# Side-chain changes in a minibinder against a YCII-related protein

The surface covered by the binder consisted of a helical stretch, acidic at one end and hydrophobic toward the other, and neighbouring loops. It belonged to a YCII-related domain-containing protein from Nocardiaceae, and the binder was a 71-residue protein of three helices. All structures and binding outcomes here were predicted by computer, and none was measured in an experiment.

Target sequence: MARKHEYFTDLYTDALIGFAAFTHLPASVVRTAAGYAIRADAGFGRFLLATNGDQGLAEARTDLDTWTVEIHESTPIGADLLATETDRDLVAAYGRAVERLEFEGSWSPVEVALDRPVTIVEGAA

Starting binder sequence: SSRLYEMAKRIMARMSDERAKRAFLQFVASADYYIGLYEAGLISEEELERKLRKLARAYERVLEEIRRESQ

The predicted pose of the binder on its target:
Amino acid sequence: MARKHEYFTDLYTDALIGFAAFTHLPASVVRTAAGYAIRADAGFGRFLLATNGDQGLAEARTDLDTWTVEIHESTPIGADLLATETDRDLVAAYGRAVERLEFEGSWSPVEVALDRPVTIVEGAA
Amino acid sequence: SSRLYEMAKRIMARMSDERAKRAFLQFVASADYYIGLYEAGLISEEELERKLRKLARAYERVLEEIRRESQ
């Protein structure tokens, strides 16, 4: 396997396209301290990380994927975790996380310009 | 690259479904990534073709799902 970023991007191609379509947030695979994750930026320093394994994205896909979506807000010293939700369906996990934050008044929808390029981040290897 | 995204914008201008537009833009971003790896010599032409075919199938399945939900 030549590159892990390429490997995970290929393995999760369906998740990336489906997530973008149904959440309206462009998504990419990124490297994190714990492993790899799917990331989507939600504006105003907020971003989401999605994983389906104990140490990030699972290296093999199964029919029993369980997705965890974390919503974070960037701060000068790192990031605050705002919400965590888990579901067998990635989009559903995201939806519940957002619904919780919206109910609390902590989240407003973000419009993502369709003509803005989506650049797949090579990540810090 | 930027030429790919300019072409993508023209295609999206003829589309009416916002989910389809976002799926298409994501497809273009992934294709651009794989083409970049090929041009850098990091994957072979055969690997590029396999990745693009898999990507195209994933995109087509999402379009079918969008169409079903619009029925």

Each design was made from, and compared with, the best design so far.

## Design 1

Lys21Leu, Tyr33Ile and Tyr34Lys together sent computed binding sharply down. The binder's tyrosines had hydrogen-bonded to target His5 and the backbone of Glu6 and Asp10. The binder now sat differently, with Ile33 against target Phe22, Tyr94 and Val98, and Lys34 paired with target Glu102. Position 21 lost target Leu114.

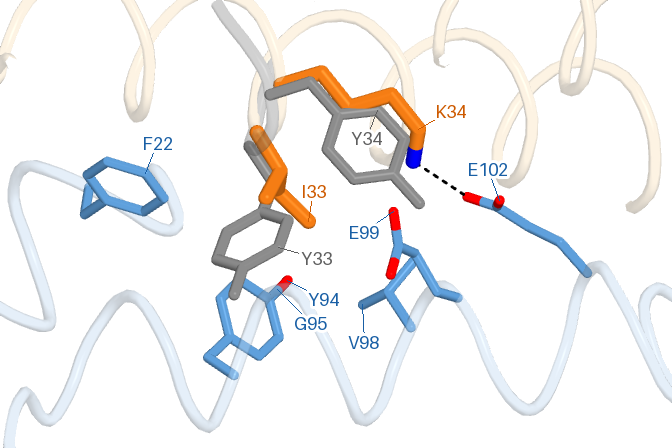
Tyr33Ile and Tyr34Lys (old side chains gray, new orange) near target Phe22, Tyr94, Val98 and Glu102 (blue), with the old binder laid onto the new pose. Dashes in these pictures mark polar contacts in a single prediction; only those that persist from model to model count as bonds in the text.

## Design 2

Gln26Ser was predicted to weaken binding greatly. From helix 2, the glutamine had reached target Leu16, Ile17 and Ala20 and hydrogen-bonded to the backbone of Ala27. Serine was probably too short to do the same, and the binder could not be placed reliably.

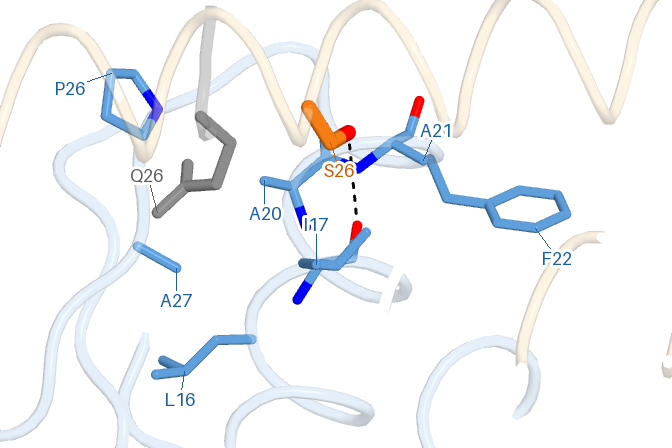
Gln26Ser beside target Leu16, Ile17, Ala20 and Ala27.

## Design 3

With Ala23Arg, predicted affinity fell steeply. The helix 2 alanine had only grazed target Ile17 and Ala21. No dependable complex emerged, perhaps because this hydrophobic spot could not accommodate a long, charged side chain.

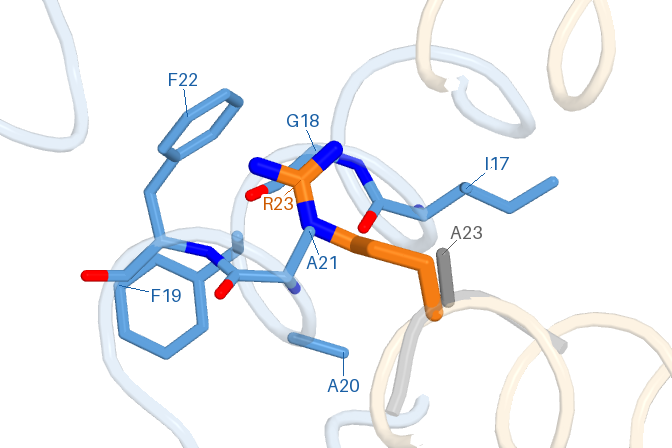
Ala23Arg laid onto the earlier pose, near target Ile17 and Ala21.

## Design 4

Gln26Asn made the modelled interaction much weaker, leaving the binder's position uncertain. Asparagine kept the amide but was one methylene shorter, suggesting that polarity was insufficient without the reach to target Leu16 and Ala27.

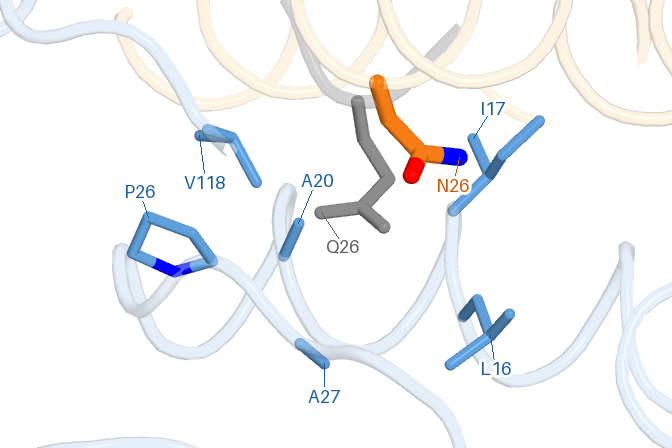
Gln26Asn laid onto the earlier pose, near target Leu16, Ile17 and Ala27.

## Design 5

Computed binding went far down with Ala23Val, Tyr34Phe and Lys51Arg. Valine added bulk near target Ile17, phenylalanine lacked the hydroxyl for bonding to target Asp10, and arginine replaced a salt-bridge partner of target Glu6. No trustworthy structure showed which mattered.

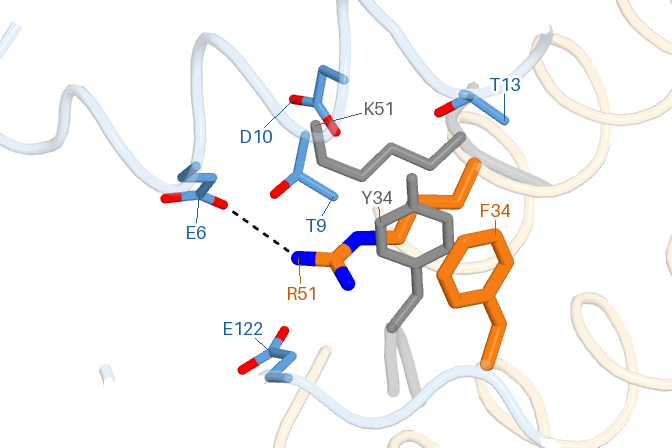
Lys51Arg and Tyr34Phe near target Glu6, Thr9 and Asp10.

## Design 6

Glu18Gln, Leu42Trp and Lys51Arg were predicted to diminish binding severely. Binder Glu18 and the loop residue Leu42 had been peripheral, whereas Lys51 had paired with target Glu6. The new arrangement was uncertain, so contacts could not explain the loss.

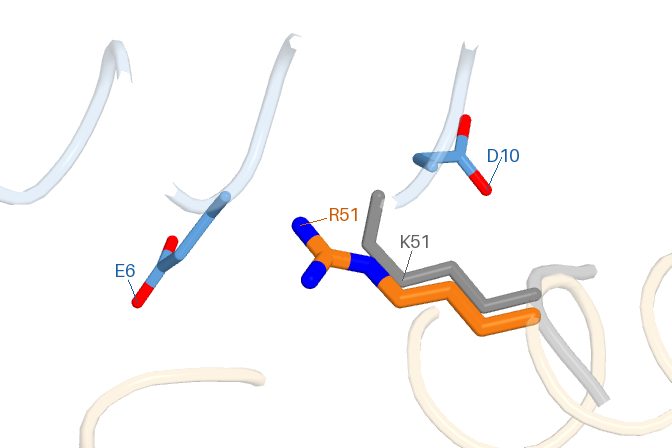
Lys51Arg beside target Glu6 and Asp10.

## Design 7

Predicted affinity fell sharply after Arg19Tyr, Lys21Ile and Leu37Glu, and no clear binding mode remained. On helix 2, Arg19 had rested against target Ala21 and Phe22, Lys21 against target Leu114, and Leu37 against target Glu6. Repulsion between that glutamate and the new one may have contributed.

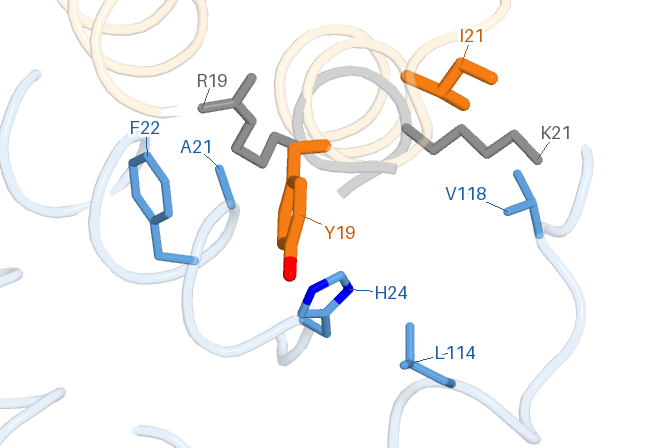
Arg19Tyr and Lys21Ile near target Ala21, Phe22 and Leu114.

## Design 8

Under Tyr34Ile, the modelled interaction became far weaker and its geometry unreliable. The tyrosine had lain against target Thr9 and bonded to the backbone of Asp10. Isoleucine, shorter and without a hydroxyl, presumably suited this polar patch poorly.

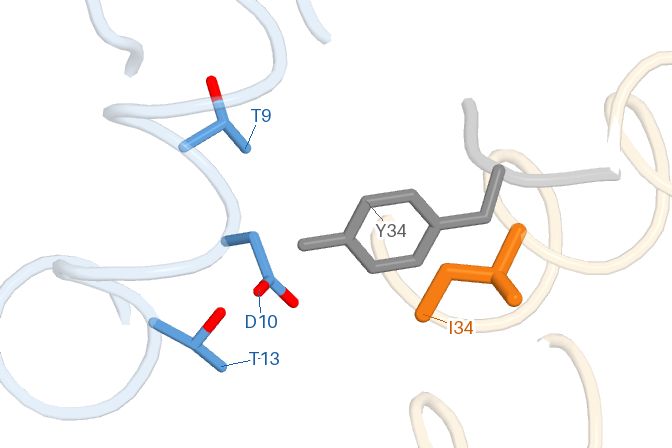
Tyr34Ile beside target Thr9, Asp10 and Thr13.

## Design 9

Leu25Trp, Lys54Leu and Ala58Arg drove computed binding steeply down, with no convincing placement of the binder. Losing Lys54 removed a salt bridge to target Asp10. The two larger residues may also have caused crowding, at position 25 against target Leu114 and Val118, and at position 58 against target Thr13 and Asp14.

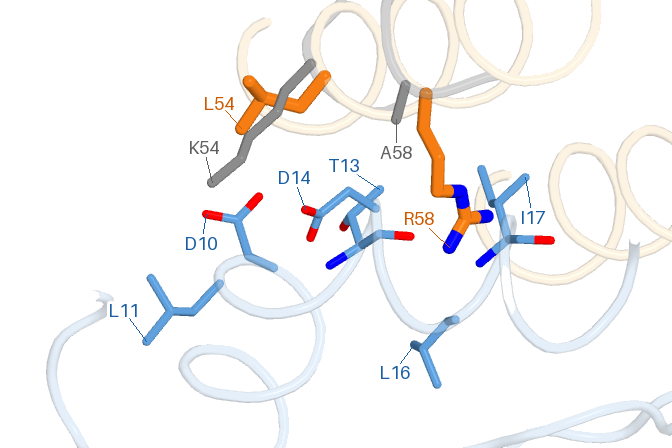
Ala58Arg and Lys54Leu laid onto the earlier pose, near target Asp10, Thr13 and Asp14.

## Design 10

Ser30Leu, Glu65Arg and Glu69Met were predicted to boost binding greatly. Ser30 in helix 2 had scarcely reached target Ile120, whereas leucine nestled against target Leu16, Ile17 and Ile120. On helix 3, Arg65 kept contact with target Phe22, added Val91 and formed a salt bridge with Asp89. Met69 offered target Phe22 a nonpolar neighbour.

Fuller hydrophobic packing and better charge pairing were both plausible causes, although no change was tested alone. All three were carried forward, and this replaced the starting binder as the best design so far.

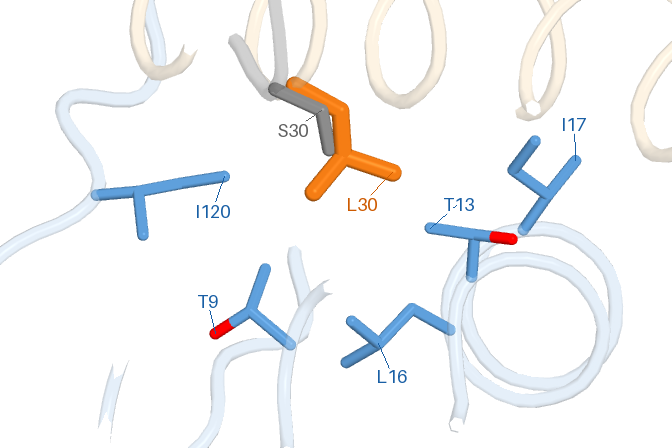
Ser30Leu among target Leu16, Ile17 and Ile120.

## Design 11

Predicted affinity fell with Met12Ala, Gln26Met and Tyr34Leu. Met26 still met target Leu16, Ile17 and Ala20 and added Val118, but lost the hydrogen bond to Ala27. Leu34 gave up target Asp10, and Ala12 made no lasting contact. Lost hydrogen bonds, including those from binder Tyr5, may explain the decline.

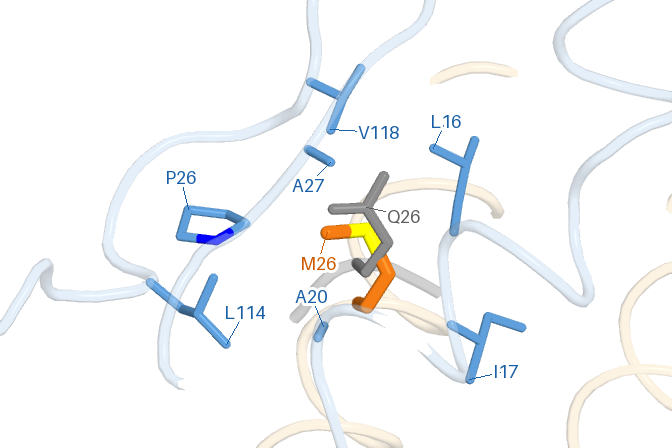
Gln26Met among target Leu16, Ile17, Ala20 and Val118.

## Design 12

Tyr5Trp, Glu18Leu and Lys21Ile left computed binding about the same. On helix 1, Trp5 kept target Pro117 but lost the backbone bonds to Asp115 and Arg116. Leu18 settled against target His24, possibly compensating, while Ile21 retained target Leu114. None was kept.

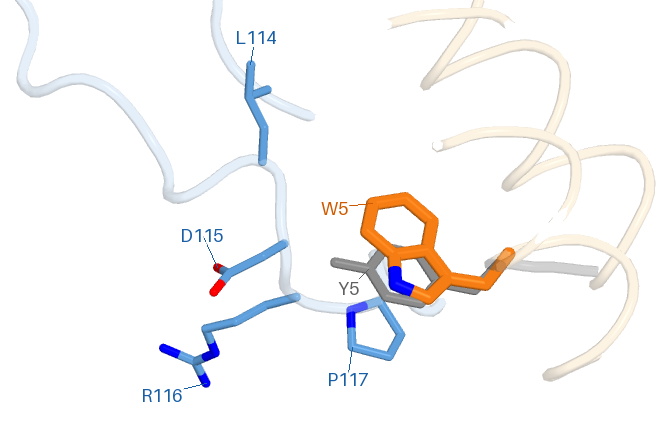
Tyr5Trp beside target Asp115, Arg116 and Pro117.

## Design 13

The modelled interaction held steady with Met12Trp. The helix 1 methionine had only brushed target Leu114, whereas tryptophan bonded to its backbone and lay against both it and target Asp115. Binder Tyr5 lost some contact with the same loop, perhaps cancelling the gain, and the change was dropped.

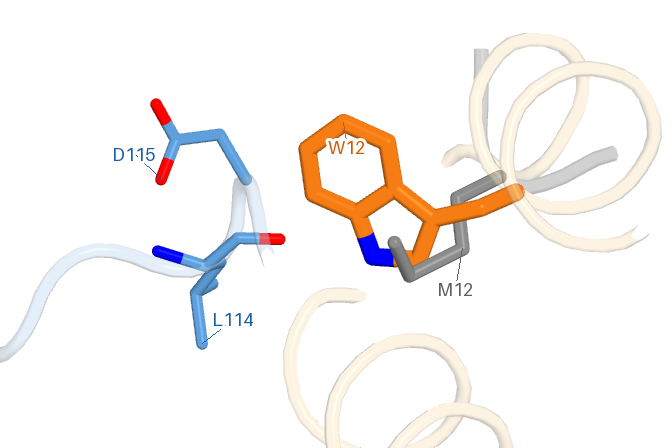
Met12Trp beside target Leu114 and Asp115.

## Design 14

Glu18Lys, Ala58Glu and Arg65Glu made little difference to predicted affinity. Lys18 gained a salt bridge to target Glu111, while position 65 lost target Asp89 and Val91, and position 58 kept target Asp14 but lost Thr13. One salt bridge may have offset the other. The changes were not retained.

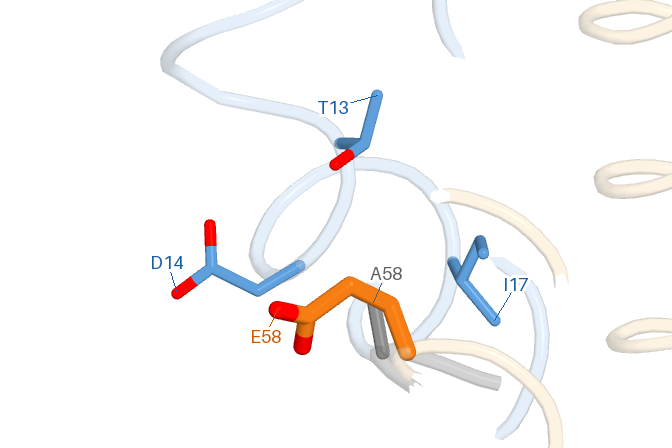
Ala58Glu near target Thr13, Asp14 and Ile17.

## Design 15

Arg22Phe was predicted to strengthen binding. The helix 2 arginine had touched target Ala20, Ala21, His24 and Leu114 and bonded to the backbone of Val112 and Ala113. Phenylalanine gave up those bonds and lay against target His24, Val112 and Leu114, a largely nonpolar site that apparently suited an aromatic ring better. This became the best design so far.

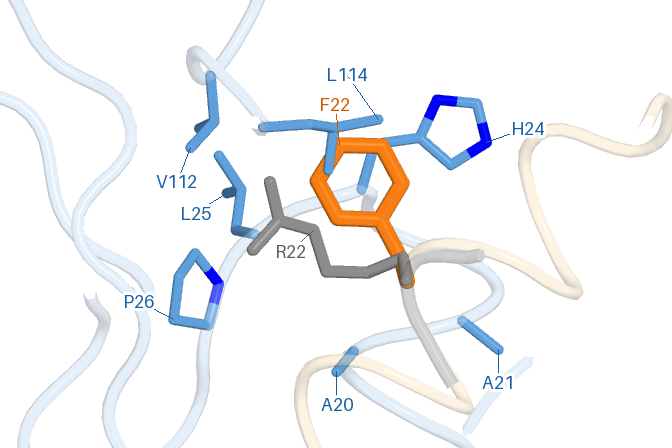
Arg22Phe among target His24, Val112 and Leu114.

## Design 16

With Phe27Ile, Leu42Tyr and Arg65Tyr, computed binding was essentially unchanged. Tyr65 kept target Phe22 and Val91 and replaced the salt bridge to Asp89 with a hydrogen bond. Ile27 engaged target Ile17, but binder Leu30 lost target Leu16, and Tyr42 remained peripheral. The changes were set aside.

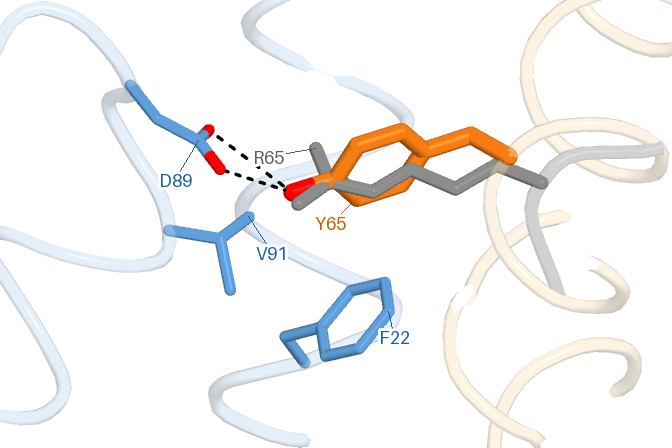
Arg65Tyr beside target Phe22, Asp89 and Val91.

## What the target wanted from a binder

Design 15 was the best overall. It carried Arg22Phe, Ser30Leu, Glu65Arg and Glu69Met, and its predicted affinity was far above that of the start.

Final binder sequence: SSRLYEMAKRIMARMSDERAKFAFLQFVALADYYIGLYEAGLISEEELERKLRKLARAYERVLERIRRMSQ

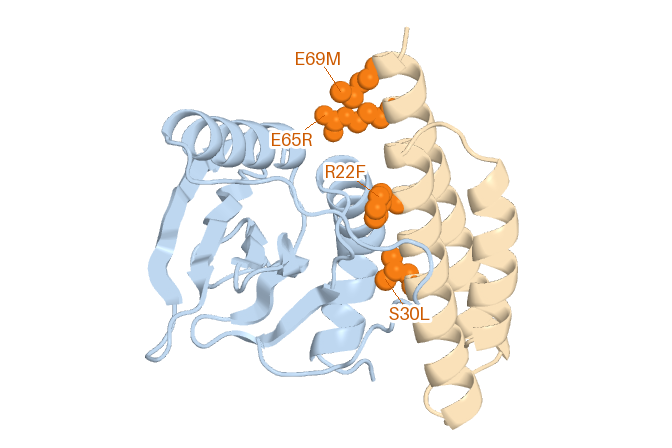
The final complex, with the target pale blue, the binder pale orange and side chains that differ from the start as orange spheres.

The predictions favored an interface centred on binder helix 2. It needed Gln26 to reach the backbone of target Ala27 and Tyr34 to bond with target Asp10, and it benefited from phenylalanine at position 22. Tyr33, bonded to target His5, was retained, though never changed alone. Leu30 against the target's hydrophobic patch was favored as a group with Arg65 and Met69 around target Phe22. Binder Lys51 and Lys54 complemented the acidic end of the target helix.

Binder positions 5, 12, 18, 21 and 65 accepted alternatives in some later designs, without predicted gain. The predictions argued most directly against a shorter side chain at position 26, isoleucine at position 34, and a bulky, charged residue in place of Ala23.